# Side-chain replacements in a minibinder against a bacterial NAD(P)-binding domain-containing protein

The target was a bacterial NAD(P)-binding domain-containing protein.

Target sequence: MKILILGAAGQIAVKLTDLLLEETDINLVLYARHGEQRITRQDHRVNVISGDFLEKEKLILAMKDIDAVYLNDMGNTEAVKIIVEAMQEVGIKRFIGASILGIYDEVVGKFGEWNHAMIGTSPRMQAQKDSAKVVEESNLDYILLRLTWLYNQPKNEAYALSLKGIPFKGAQVTREAVARLIADLLTGKISYDKESLGVYEPGTELFPKPTFY

Starting binder sequence: MKTFAERMKELLDFFIFRGPNPDGEGDSEPFDPEERDEAYEKMEEIVRAEIKAGKNPENPERLLELIELFKANQENPSRHPIMDAMMALVNEAE

Here is the predicted structure of the unmutated complex.
Amino acid sequence: MKILILGAAGQIAVKLTDLLLEETDINLVLYARHGEQRITRQDHRVNVISGDFLEKEKLILAMKDIDAVYLNDMGNTEAVKIIVEAMQEVGIKRFIGASILGIYDEVVGKFGEWNHAMIGTSPRMQAQKDSAKVVEESNLDYILLRLTWLYNQPKNEAYALSLKGIPFKGAQVTREAVARLIADLLTGKISYDKESLGVYEPGTELFPKPTFY
Amino acid sequence: MKTFAERMKELLDFFIFRGPNPDGEGDSEPFDPEERDEAYEKMEEIVRAEIKAGKNPENPERLLELIELFKANQENPSRHPIMDAMMALVNEAE
Repeated sequence: MKILILGAAGQIAVKLTDLLLEETDINLVLYARHGEQRITRQDHRVNVISGDFLEKEKLILAMKDIDAVYLNDMGNTEAVKIIVEAMQEVGIKRFIGASILGIYDEVVGKFGEWNHAMIGTSPRMQAQKDSAKVVEESNLDYILLRLTWLYNQPKNEAYALSLKGIPFKGAQVTREAVARLIADLLTGKISYDKESLGVYEPGTELFPKPTFY
Repeated sequence: MKTFAERMKELLDFFIFRGPNPDGEGDSEPFDPEERDEAYEKMEEIVRAEIKAGKNPENPERLLELIELFKANQENPSRHPIMDAMMALVNEAE
């Protein structure tokens, strides 16, 4: 099994890489801007490629023999369009994308009020909505991960999932937990098909904002 | 025409959605120090213009203090409460 990680120098992507190399036999293509400078891991299962997401021909070459693609950030809609096009041209169906809470106006309660005040009217929020729509309207076997507010806490891998159409509650989640979720999806420990999953840390459903704000 | 709050939020969004910061900022784009420094400068400029015009925000001198404190703590992963306080004052001006 061979996985392409797009945005591989990002924090979730680095934690995911560590999990996959430690716990599986999976081979990795790690793709990032200045990737060869930013990614110093040396492993016979790892191939590092320097590139951005607007270089469609380089993306197509990176997709040789790839079984699934993980995209670490969906903030650039033009990049998402190019990635989806490249995947369709190569014939790769499996896509996992790091999306964001609130793309369906689904965040409720006091946390929802705080979250809207922080990001709800941002142009960057609109780009996240547009990116999700590009993926949802594609022919890909996609999973969108609607991530709540992220923090780091070693040894905390606890996550819970909220389906599309369910009001979303959950003020925070660790990057460690998100990496665990992606590894669980890639290895088939849990299985979803064409689904948008809200991702949060259990026990944070009643928090009015992330504890670190 | 963009309001004071809209202009401020566009600049604060830089620090929420972008940068290599491991503590709650987005992972997508490399941090650009020139854009960061311009964002700080523009925020202060906007607030000073509101003070000169005799307009809100309700506590514009406090907002300037928070911007400087946020800037002074750009390498501090615990600066999130400063962002929250700035955003609260910006939202009060709506």

All structures here were modeled, so every effect on binding is a prediction rather than a measurement.

## P20R

P20R was expected to leave binding about the same. The binder's loop proline had no stable contact, whereas arginine lay against target D73 and L147 and hydrogen-bonded to the backbone of S99. The pose shifted: binder E25 gained a salt bridge to target R38, while binder S28 lost its hydrogen bond to D73. These changes may have canceled out, and the starting design remained the baseline.

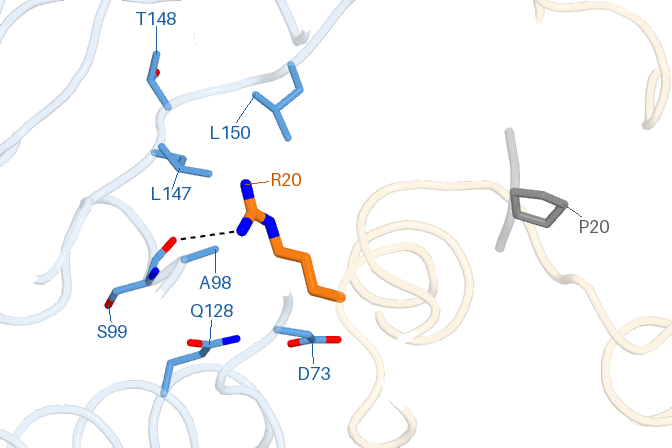
P20R near target D73, S99 and L147, with the old binder overlaid on the new pose, the old side chain gray, the new one orange and target residues blue. These views use one predicted model apiece and draw its polar contacts as dashes; a bond that most other predictions lack is treated as absent in the text.

## E29D

No real change was expected from E29D. Shortening this acidic loop residue moved its salt bridge from target R33 to R124. One arginine partner apparently served as well as the other, and the baseline kept glutamate.

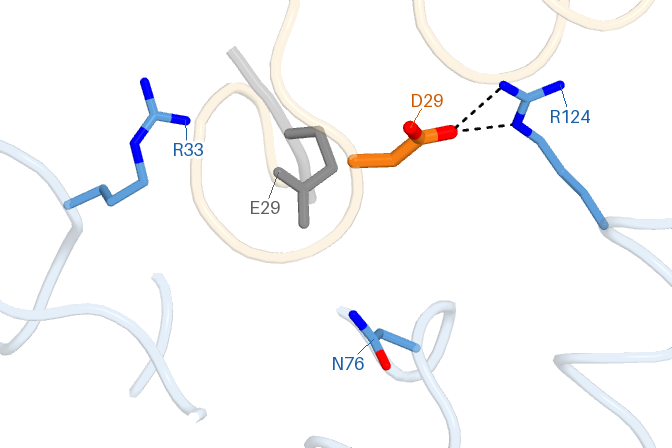
E29D with target R33, N76 and R124.

## M87F

M87F was expected to hurt binding severely and was discarded. Both side chains, in the binder's fourth helix, rested against target M118, so the contacts did not explain the drop. A rigid ring may have fitted poorly where flexible methionine could adapt.

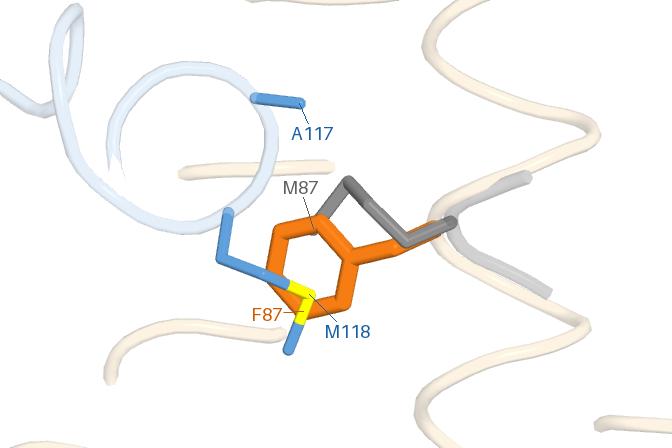
M87F beside target A117 and M118.

## E25P

The E25P replacement was expected to help. Glutamate in the binder's loop had only grazed target R175, but proline nestled against I100, L101 and W149. New hydrogen bonds joined binder K9 to target T121, the binder D23 backbone to target Y213, and the backbones of binder G24 and target L150.

A nonpolar ring probably suited this hydrophobic patch better than a charge did. Proline also restricts the backbone, which may have positioned its neighbors for hydrogen bonding. This mutant became the baseline.

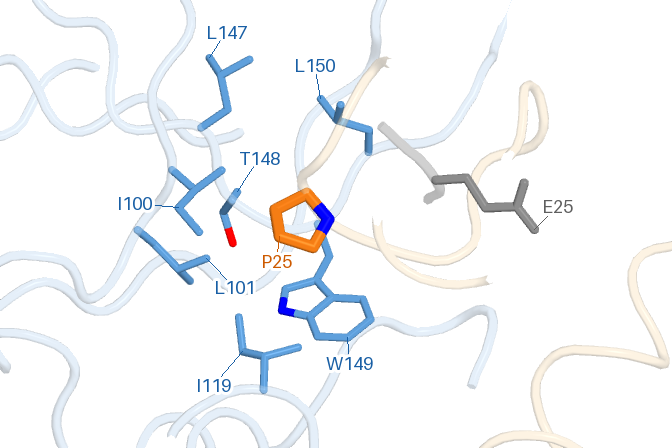
E25P among target I100, L101, I119 and W149, with the old binder overlaid on the new pose.

## S28F

Relative to the E25P baseline, S28F was expected to hurt. The loop serine had hydrogen-bonded to target D73, whereas phenylalanine, lacking a hydroxyl, could only lean on it. Binder E29 also lost its contacts with target G7, A8 and A32, suggesting that the bulky ring disturbed the adjoining loop. Serine stayed.

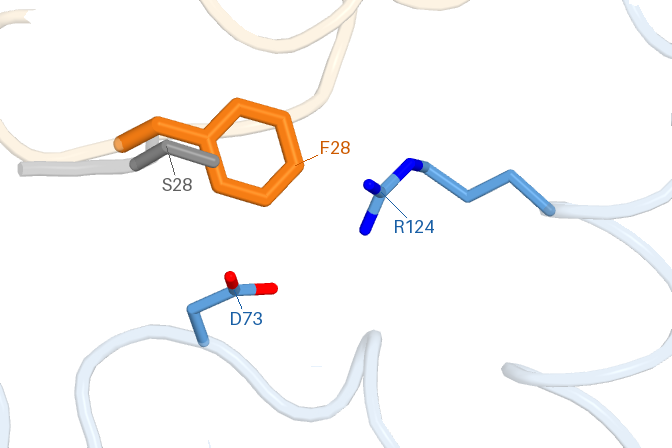
S28F with target D73 and R124.

## M83L

With M83L, binding was expected to hold steady. Leucine sat against target Y213 just as methionine had, so this site in the binder's fourth helix seemed to accept either hydrophobic side chain. The replacement was not carried forward.

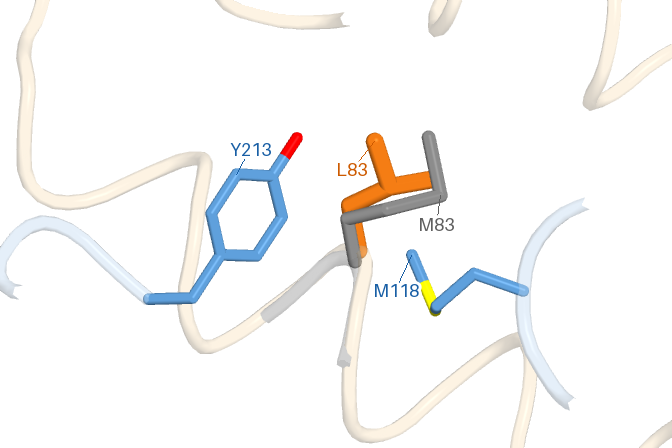
M83L near target M118 and Y213.

## P81M

P81M was expected to hurt and was set aside. Proline in the binder's fourth helix had brushed target F212 and Y213; methionine brushed only Y213, while the binder P22 backbone gained a hydrogen bond to target R175. Such small changes hardly accounted for the result, though proline may have helped shape the helix.

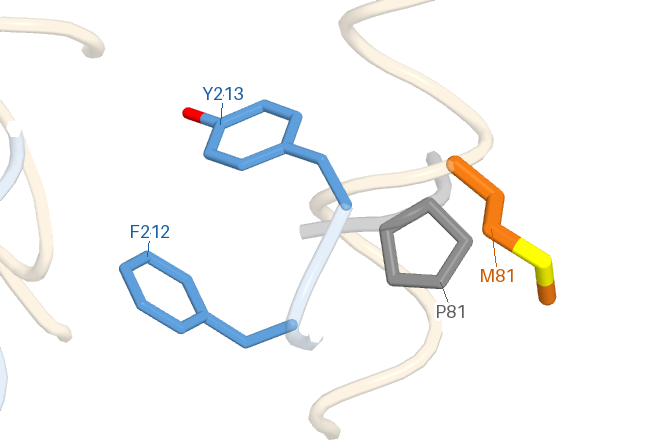
P81M alongside target F212 and Y213.

## P22G

The expected effect of P22G was negligible. The loop proline's packing against target Y151 gave way to a backbone hydrogen bond with R175, and binder S28 gained a hydrogen bond to target R124. The trade seemed roughly even, and the baseline retained proline.

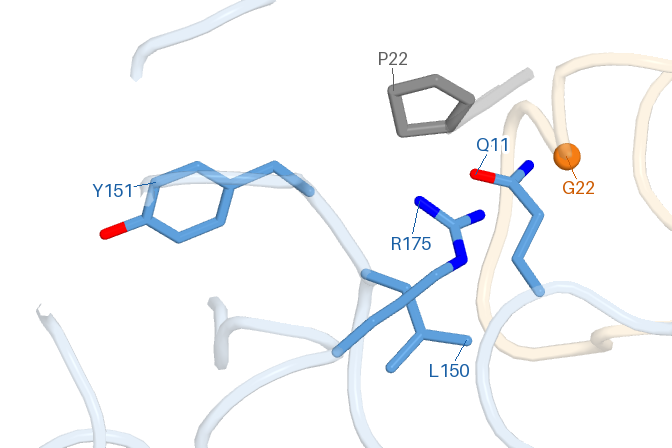
P22G with target Q11, L150, Y151 and R175.

## H80Y

H80Y was expected neither to help nor to hurt. Histidine and tyrosine both lay against target F212 and Y213 from the binder's fourth helix. Either ring apparently covered this aromatic pair adequately, and histidine was kept.

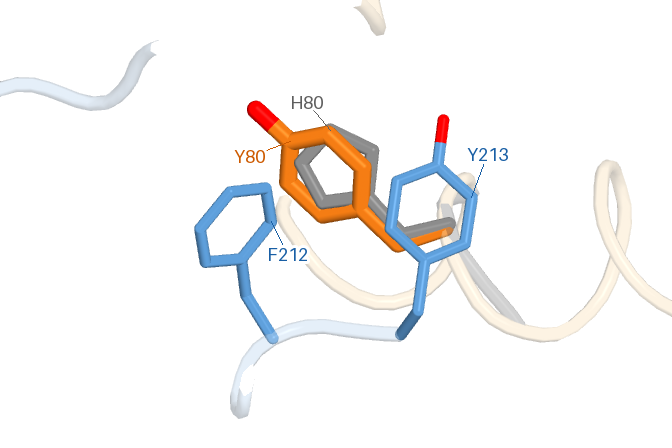
H80Y next to target F212 and Y213.

## P77G

Binding was expected to be largely indifferent to P77G. Proline in the binder's fourth helix had no lasting target contact, and glycine only skimmed target F212, so there was probably little to gain or lose. The baseline still carried E25P alone.

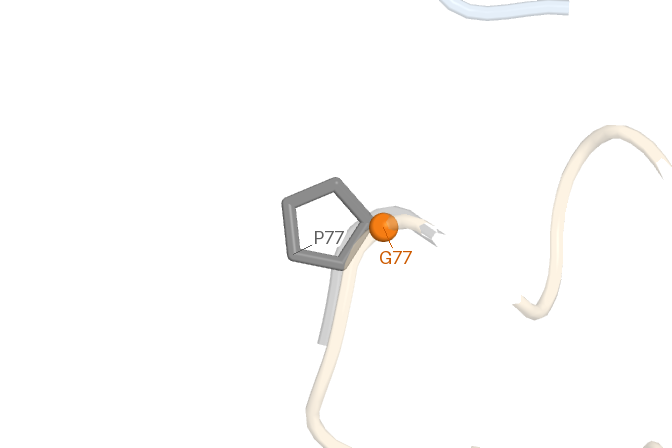
P77G, with no target residue near enough to show.

## D27S

D27S was expected to hurt. The binder's loop aspartate had packed against target Q11 and I12 and hydrogen-bonded to their backbones, while also bonding to N72 and forming a salt bridge with R175. Serine retained only hydrogen bonding to N72. Binder S28 lost its bond to target D73, and binder E29 lost contact with target G7 and A8, although binder R18 gained packing against target R124.

A carboxylate can accept bonds from backbone NH groups while pairing with an arginine, and a short, neutral serine probably could not fill both roles. Aspartate stayed.

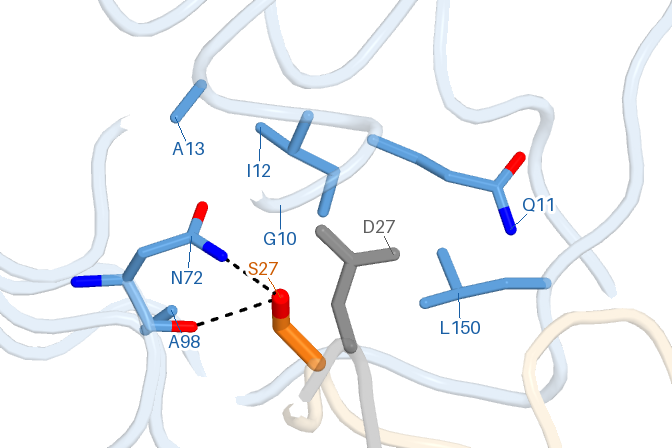
D27S among target G10, Q11, I12, A13 and N72.

## P22D

The P22D mutant was expected to hurt binding and was dropped. Proline's contact with target Y151 disappeared, and aspartate barely reached R175, forming no salt bridge. Binder D23 gained packing against target Y151 and F212 but lost its backbone bond to Y213. Binder I16 and P25 also lost contact with target I119 and L101, respectively, suggesting a less snug fit around the hydrophobic patch.

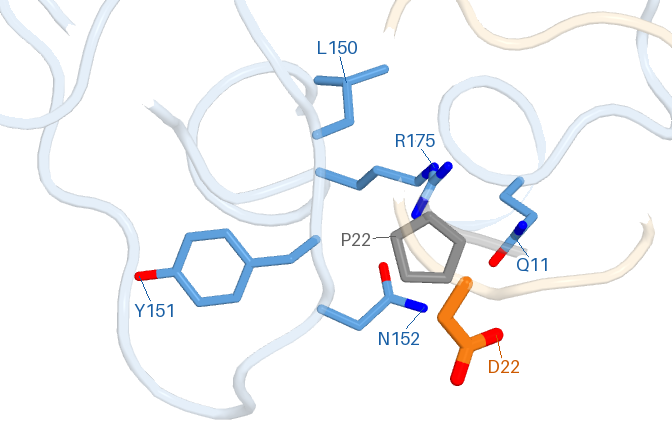
P22D near target L150, Y151 and R175.

## D23A

D23A was expected to help. Alanine preserved the loop's backbone hydrogen bond to target Y213 and added packing against F212 and Y213. A methyl group presumably suited these aromatic rings better than a carboxylate, which prefers water or polar partners.

The binder P22 backbone also bonded to target R175, and binder P30 and P81 settled against target R38 and Y213, respectively, although binder E29 lost its bond to target A8. The baseline now carried E25P and D23A.

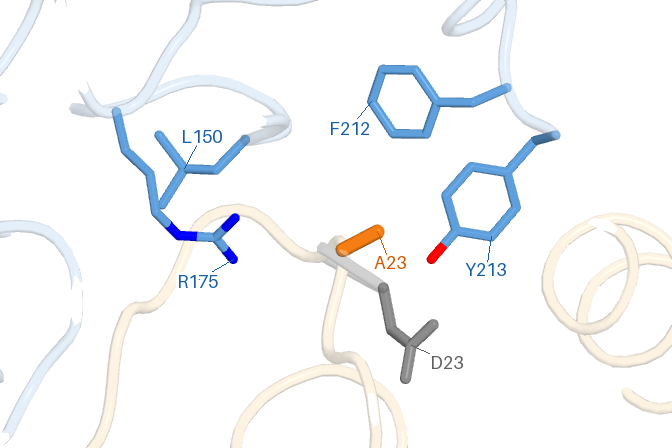
D23A with target L150, R175, F212 and Y213.

## D84Q

Against this new baseline, D84Q was expected to make little difference. Glutamine in the binder's fourth helix kept the hydrogen bond to target W114 but exchanged the K209 salt bridge for packing against M118 and Y213. Binder R18 also no longer sat near the like-charged target R124. The gains may simply have offset the lost ion pair, and aspartate was retained.

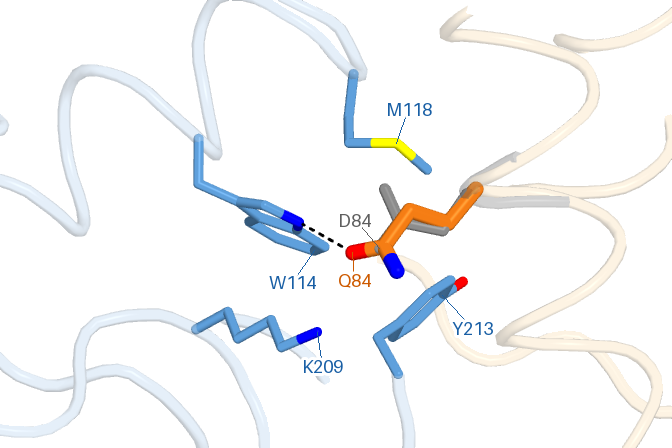
D84Q amid target W114, M118, K209 and Y213.

## D32T

Replacing binder D32 with threonine was expected to hurt. The loop aspartate had formed salt bridges with target R33 and R38, whereas neutral threonine held no consistent contact. Binder E29 lost its backbone partner, target R33, and binder P30 lost its packing on target A9 and its bond to R38.

Binder D13 gained a salt bridge to target R124 and binder F17 met target I100, but these apparently could not compensate for releasing the arginine pair. D32T was not kept.

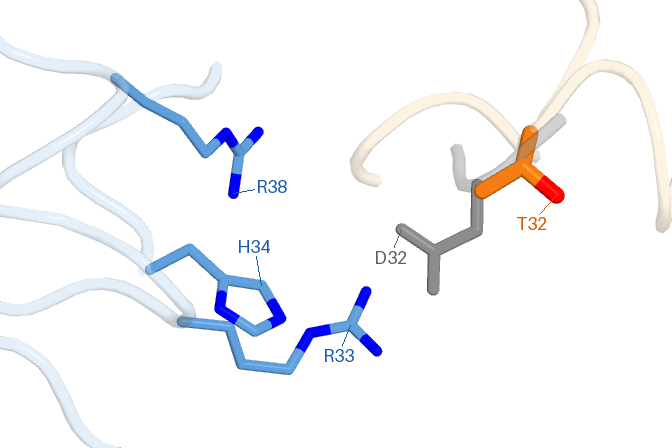
D32T facing target R33, H34 and R38.

## P22G with E25P and D23A present

In this background, P22G was expected to hurt. Proline and glycine both made the backbone hydrogen bond to target R175, while binder P30 lost its packing against target R38. Glycine had earlier gained the R175 bond, but here the baseline already had it, perhaps leaving nothing to offset a more flexible loop. Proline remained.

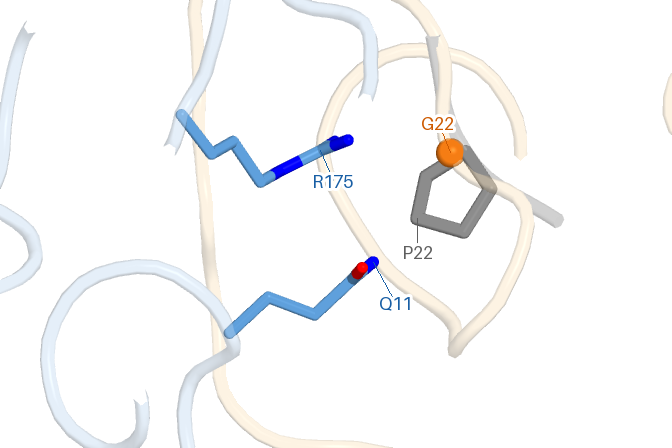
P22G with target Q11 and R175.

## P77E

For P77E, the expectation was essentially unchanged binding. Proline had grazed target F212, and glutamate found no stable partner. Binder D13, F17 and P20 gained contacts with target S122, I100 and Q11, respectively, while binder P22 lost its bond to target R175 and binder A23 lost its aromatic packing. As with glycine, the position seemed tolerant, and the baseline stood.

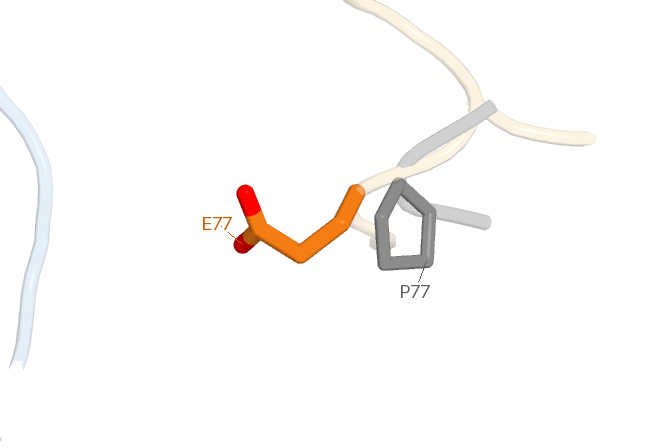
P77E, with no target residue within drawing range.

## What the predictions favor against this target

The best design combined E25P and D23A. It was expected to bind far better than the starting design, and its interface was modeled with confidence.

Final binder sequence: MKTFAERMKELLDFFIFRGPNPAGPGDSEPFDPEERDEAYEKMEEIVRAEIKAGKNPENPERLLELIELFKANQENPSRHPIMDAMMALVNEAE

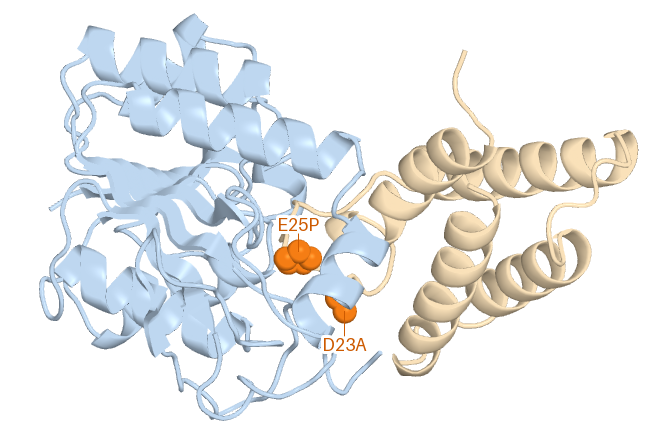
The final complex, with the target pale blue, the binder pale orange and the side chains that differ from the start as orange spheres.

The predictions favor a binder loop that matches the target's chemistry patch by patch. Compact nonpolar residues suit its first stretch, with A23 against target F212 and Y213, and P25 against target I100, L101, I119 and W149. Proline is the safest tested choice at binder position 22. Further along, the loop needs polar groups: D27 for target N72, R175 and the Q11 and I12 backbone, S28 for target D73, and D32 for target R33 and R38.

The binder's helices supply the rest. In the first, I16 and F17 cover target I119, though neither was varied. In the fourth, the models favor keeping P81 by target Y213 and flexible M87 on target M118. Binder positions 77, 80, 83 and 84 tolerated the alternatives tried, as did 20 and 29 in the loop.

The predictions argue against acidic side chains at binder positions 22, 23 and 25, against removing the carboxylates at 27 and 32, and against bulky phenylalanine at 28 or, above all, at 87.